Client: The target is a bacterial response regulator, possibly just one domain of it: MILAIVDDMIFRGKVEEAAKQMGTPLTIAADAEAALRPGQGWSRVLIDLNLSGGDVVAMIRRLREAHPDVPVVGYCSHVQQNLKTQALEAGCTTVLPRSAFVQQLPELLSVETPPNIPE

My starting minibinder is: SKPLPDYEFDRMYDIASSTMKKAEKEGPGMKLSKEEKKAFRKAIEVLKNQGFYYFGKFYHLLN

Computed backbone of the complex, before any changes:
């Protein structure tokens, strides 16, 4: 299950459409509340670093604490280098410019199977 | 083929997003100036060419 934390109507619609076209199970949330519920198993979290209402860096820290092994991909404007740095320090696996996020969305919505074979 | 530079994407996105947020905050009586309509029309046209199609709720702002 992929979680997308996005409240912006433009990107929410894009992510929903892409997941529907690919048949990818997707949960959309406006904040990290869904990701913080016990027993949730996410394969990847996508997060808009420009979420309205709240401290997205604190949300990422809480996400990492709750899900230490789940990839977290954030996106923001390419000029927001301080926000990118803060998000990476808080536990984002990757931070992309908005345009790259859109271009990579099919790959981000594919179920990625982590390697289960060490060595 | 057809990806926008980051700054152009961000500019068009910022125009569309701020207009839509203002419309939701101010409600159905909100109107755009002539200049705002021109900017919003261009922004949604550019974003539609990039595969974003969820502007129909706001087309009345261009009337």
């Amino acid at each position: 299950m992929i979680l997308a934390i996005v409240d912006d109507m433009i990107f929410r619609g894009k992510v929903e459409e892409a997941a529907k076209q690919m048949g990818t199970p997707l949960t959309i949330a406006a904040d990290a509340e869904a990701a913080l519920r016990p027993g949730q198993g996410w394969s990847r979290v996508l997060i808009d670093l420009n979420l309205s209402g709240g401290d997205v860096v604190a949300m990422i820290r809480r996400l990492r604490e709750a899900h230490p092994d789940v990839p977290v991909v954030g996106y923001c404007s390419h000029v927001q280098q301080n926000l990118k740095t803060q998000a990476l320090e808080a536990g984002c696996t990757t931070v992309l410019p908005r345009s790259a996020f859109v271009q990579q969305l099919p790959e981000l919505l594919s179920v990625e199977t982590p390697p289960n074979i060490p060595e | 083929s057809k990806p926008l530079p980051d700054y152009e994407f961000d500019r068009m996105y910022d125009i569309a997003s701020s207009t839509m947020k203002k419309a939701e905050k101010e409600g159905p009586g909100m109107k755009l100036s002539k200049e705002e309509k021109k900017a919003f029309r261009k922004a949604i046209e550019v974003l539609k060419n990039q595969g974003f199609y969820y502007f129909g709720k706001f087309y009345h702002l261009l009337n």

Where does it sit?

Consultant: It covers the target's helical residues M9, I10, F11, G13, K14, E17, R98, S99, V102 and Q103, strand residue P97, and loop residues D8, S77 and H78. The binder uses mainly its first helix and the loop around positions 51 to 55. Nothing here has been made or tested; structures and binding effects are all predicted. Each trial mutates the best binder so far, the template.

Client: Could F52L boost binding?

Consultant: Yes, it is predicted to, and it becomes the template. Leucine keeps this loop position against target I10, F11, K14 and V102. The smaller, aliphatic side chain may fit more comfortably, though the contacts alone don't explain the gain.

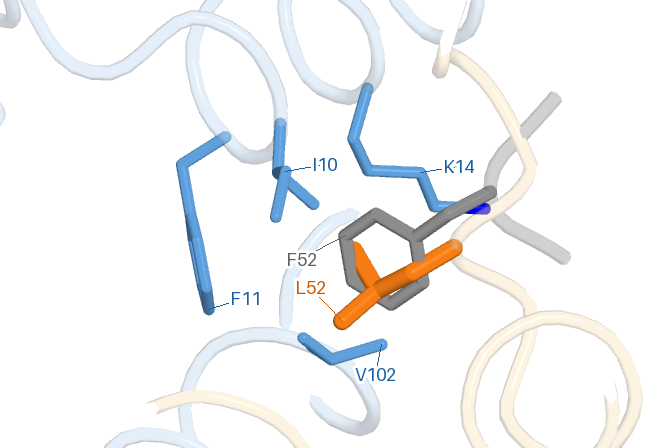
F52L beside target I10, F11, K14 and V102, with the old side chain gray, the new one orange and target residues blue. These views use one predicted model apiece and draw its polar contacts as dashes; only those that persist from model to model count as bonds in the text.

Client: If the binder carried Y7N, would binding get stronger?

Consultant: No, predicted binding stays about the same, so the template stands. Either side chain at this first-helix position only grazes target H78.

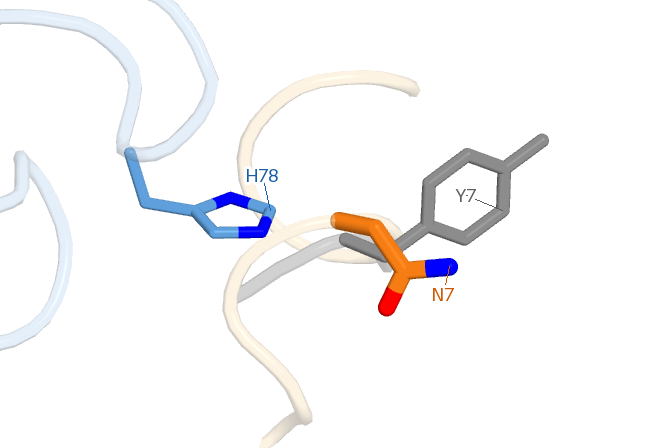
Y7N near target H78.

Client: Does the F9Y+Y13E+Y53N+Y54I variant bind more tightly than the template?

Consultant: No, less tightly in the prediction, so it is dropped. The pose shifts. Binder position 9 leaves target F11, R98, S99 and V102. Binder E13 gains salt bridges to target K14 and R98 but lacks tyrosine's hydrogen bond to target D8. In the binder's loop, N53 loses target E17, while I54 settles against target M9 and I10. No single mutation can be blamed.

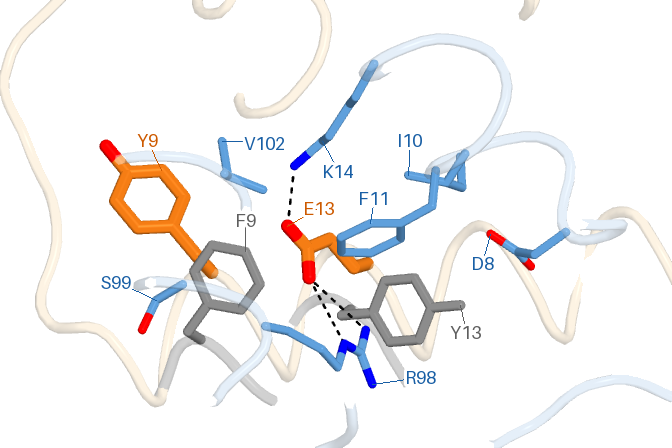
Y13E and F9Y with target D8, F11, K14, R98 and S99.

Client: Is D6Q+G51E+Y53L+Y54I a weaker or stronger partner?

Consultant: Weaker, the modelling suggests, so the template stays. Binder Q6 preserves aspartate's contacts with target H78, P97 and S99, and binder E51 keeps the backbone hydrogen bond to target K14. The cost may lie further along the loop, where leucine cannot hydrogen-bond to target E17 and isoleucine loses target G13.

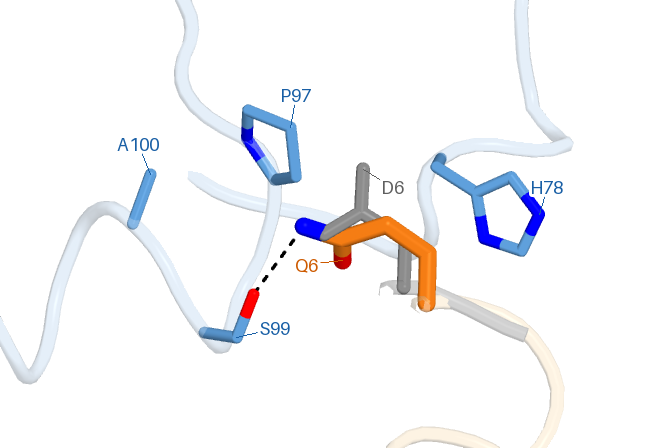
D6Q with target H78, P97 and S99.

Client: Could D10S+G51Y strengthen binding?

Consultant: No, it is predicted to reduce binding sharply and is rejected. No reliable bound arrangement emerges. The template's D10, in the first helix, hydrogen-bonds to target S77 and H78 and pairs with target R98. Serine lacks that charge and reach, while replacing glycine may strain the binder's loop.

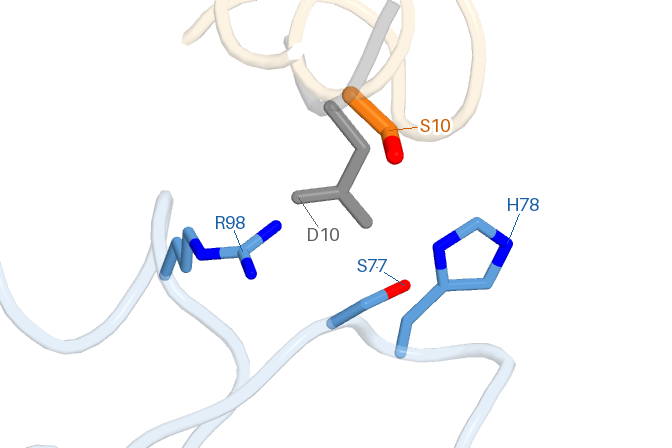
D10S laid onto the earlier design's pose, with target S77, H78 and R98.

Client: With D10Y+F58Y, would binding get stronger?

Consultant: No, it is expected to weaken greatly, with no trustworthy pose, so neither is kept. Binder F58, in the third helix, rests on target M9 in the template. Losing the binder's D10 carboxylate is the shared suspect with the previous trial, though neither isolates it.

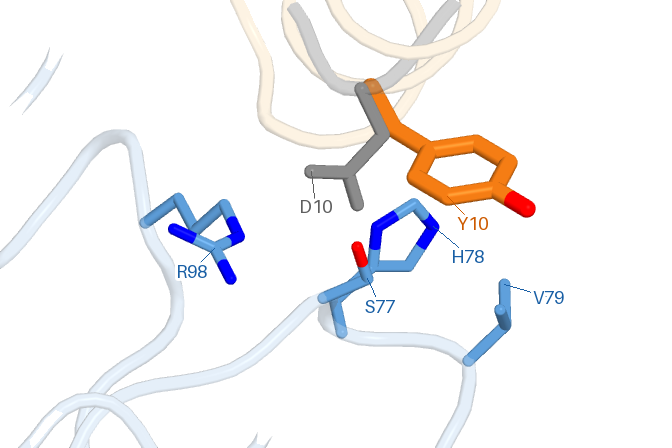
D10Y with target S77, H78 and R98.

Client: Does the L52I variant bind more tightly?

Consultant: No, about as tightly by prediction, and leucine stays. Isoleucine, branched nearer the backbone, keeps target K14 but loses I10, F11 and V102. Binder D14 also loses its salt bridge to target R98. The contacts don't explain why this costs so little.

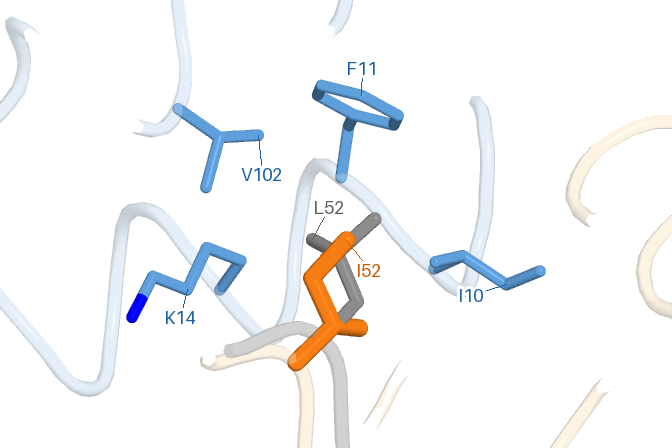
L52I with target I10, F11, K14 and V102.

Client: Is D6N+F58A a weaker or stronger partner?

Consultant: Stronger, it appears from the model, and both enter the template. At the start of the first helix, asparagine sheds aspartate's charge yet still lies against target H78 and P97 and hydrogen-bonds to S99. Alanine gives up target M9, so that ring seems dispensable. Nothing in these contacts accounts for the gain.

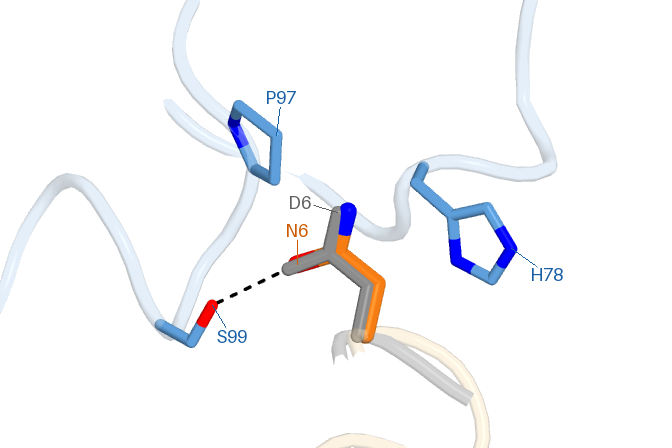
D6N with target H78, P97 and S99.

Client: Could F9R+L52T boost binding?

Consultant: No, predicted binding falls severely, leaving no dependable pose, and the variant is discarded. In the template, binder F9 nestles among target F11, R98, S99 and V102, and binder L52 meets target I10, K14 and V102. Both replacements bring polarity to a largely greasy patch, and arginine may also repel target R98.

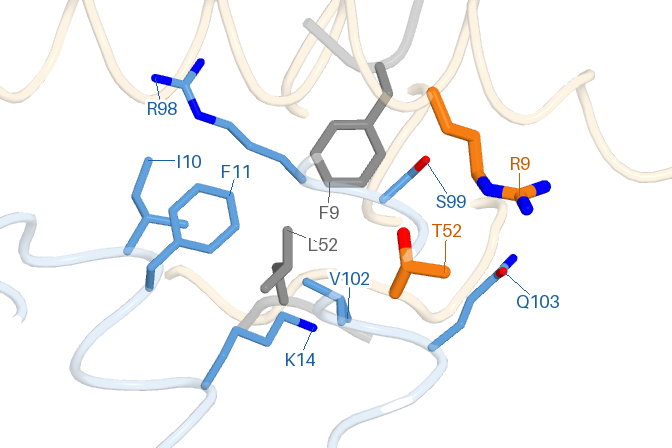
F9R and L52T with target I10, F11, K14, R98 and V102.

Client: If the binder carried Y7E+K34E, would it bind more strongly?

Consultant: No, computed binding stays about level, and the template is unchanged. Binder E7 makes fuller contact with target H78 than tyrosine does, without evident benefit. Position 34, in the binder's second helix, has no lasting target contact with either charge.

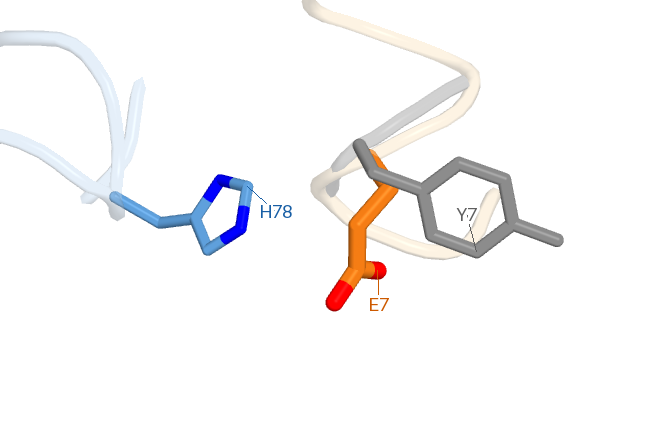
Y7E beside target H78.

Client: Does Y7E+V46S+N49K+Y54E bind more tightly than the template?

Consultant: Yes, more tightly in the prediction, and all four are carried forward. Binder E7 again leans on target H78, while second-helix positions 46 and 49 make no stable target contact. Binder position 54 trades target K14 and E17 for M9, keeping G13, and binder N6 loses its hydrogen bond to target S99. Which change helps is unresolved.

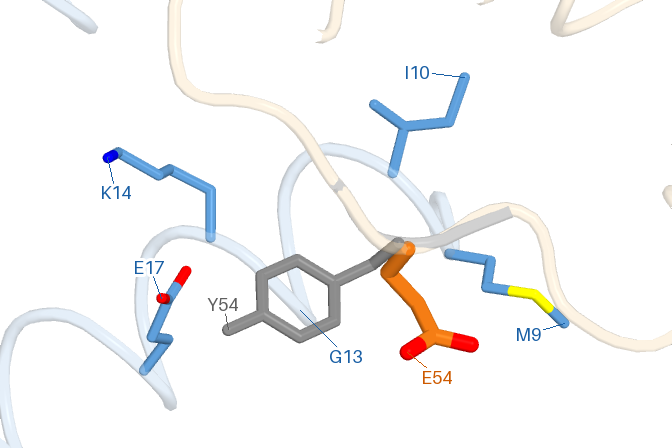
Y54E with target M9, G13, K14 and E17.

Client: Is Y13F+F55L a weaker or stronger partner?

Consultant: Much weaker, the prediction says, so both are dropped. Binder F13 still sits against target D8, I10, F11 and R98, but has no hydroxyl to hydrogen-bond with D8. Binder L55 keeps target I10, while binder F9 slips off target V102. The missing hydroxyl is a plausible cause, though the smaller loop residue could contribute.

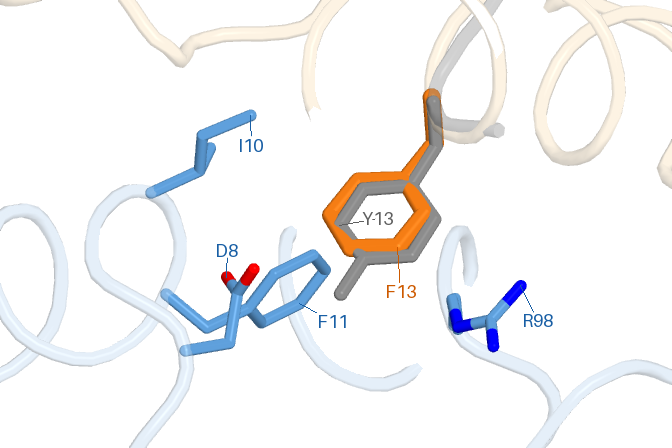
Y13F with target D8, I10, F11 and R98.

Client: Could D14E+L52Y improve binding?

Consultant: No, it is expected to reduce binding greatly and is set aside, with no credible pose. The template's D14, in the first helix, only brushes target R98 here, and glutamate keeps its charge. Tyrosine may fit poorly where leucine meets target I10 and K14. Phenylalanine is accommodated there, so ring size alone seems an incomplete explanation.

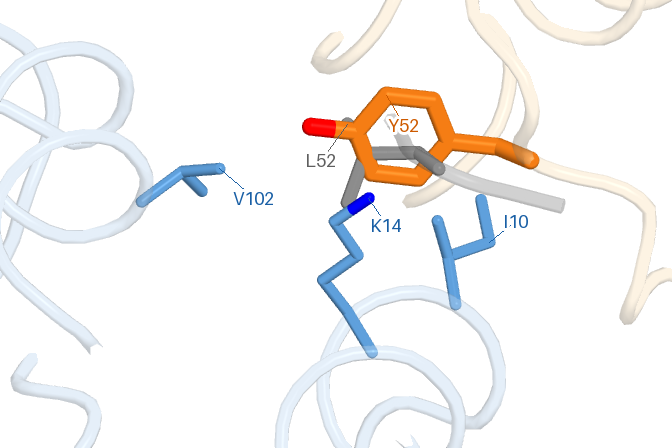
L52Y with target I10, K14 and V102.

Client: With P3D+L4V+A16F+L52M, would binding get stronger?

Consultant: No, it is predicted to weaken greatly, so the template holds. The binder's N-terminal loop loses target Q103 and its light touch on S99. Binder M52 adds target F11 and V102. Binder F16 presses on target I10, while binder M20, a helical turn away, loses target M9 and I10, perhaps crowded out by the new ring.

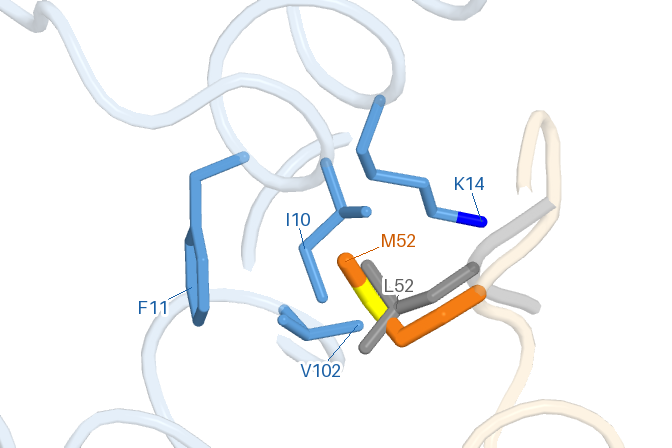
L52M with target I10, F11, K14 and V102.

Client: Does L52K+E54Y bind more tightly?

Consultant: No, far less tightly by prediction, and it is rejected without a convincing pose. Tyrosine, replacing the glutamate beside target M9 and G13, is tolerated in earlier templates. That casts suspicion on lysine, which would put positive charge beside target K14 and hydrophobic I10.

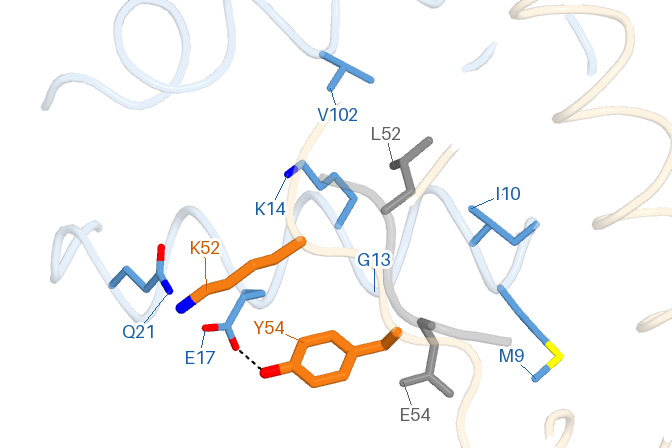
E54Y and L52K with target M9, I10, G13, K14 and E17.

Client: Is M30Y+E54H a weaker or stronger partner?

Consultant: Stronger, the modelling suggests, and both join the template. Binder H54 gives up target M9 but stays against G13, hydrogen-bonding to its backbone and to target E17. Histidine can donate hydrogen bonds where glutamate normally cannot, a plausible source of the gain. Binder loop position 30 has no persistent target contact either way, but an indirect effect remains possible.

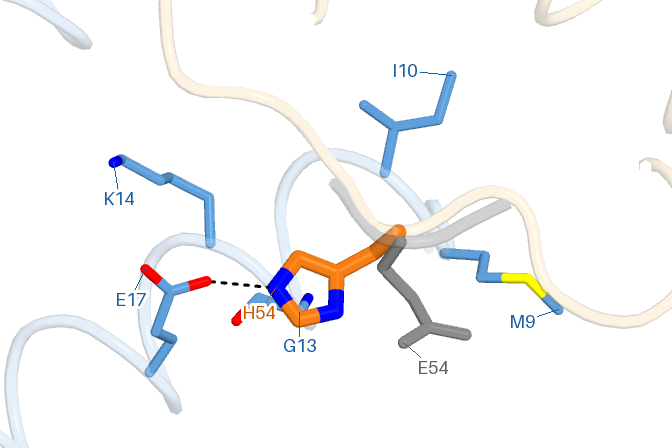
E54H with target M9, G13 and E17.

Client: Which design comes out best overall?

Consultant: The one carrying D6N+Y7E+M30Y+V46S+N49K+F52L+Y54H+F58A, with a confidently modelled interface and far better predicted binding than the start: SKPLPNEEFDRMYDIASSTMKKAEKEGPGYKLSKEEKKAFRKAIESLKKQGLYHFGKAYHLLN

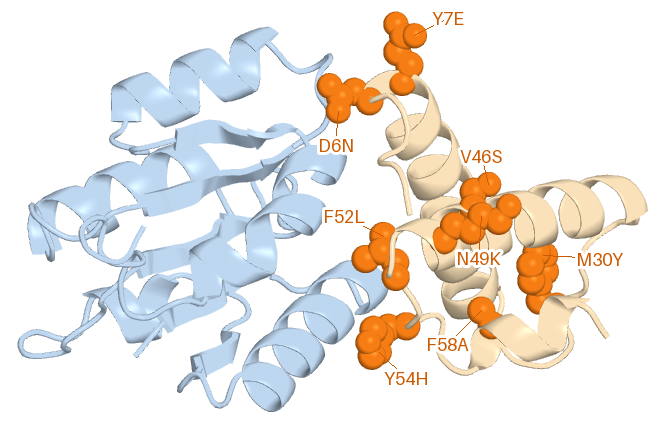
The final complex, with the target pale blue, the binder pale orange and side chains that differ from the start as orange spheres.

Client: What does this target want from a binder?

Consultant: The predictions favor a first helix offering aspartate at 10 to target S77, H78 and R98, tyrosine at 13 to D8 and its hydrophobic neighbors, and phenylalanine at 9 to F11 and V102. Binder N6, D14 and M20 support these by meeting target P97, R98 and M9, respectively.

In the binder's loop, they favor a medium aliphatic residue at 52 near target I10 and K14, and histidine at 54 for target G13 and E17, with binder G51 and F55 retained. Binder position 7 is tolerant, and 58 needs no ring.

They argue against removing the binder's charge at 10 or hydroxyl at 13, adding bulk at 16, and placing polar or charged side chains at 9 or 52, although these warnings all rest on combined mutations.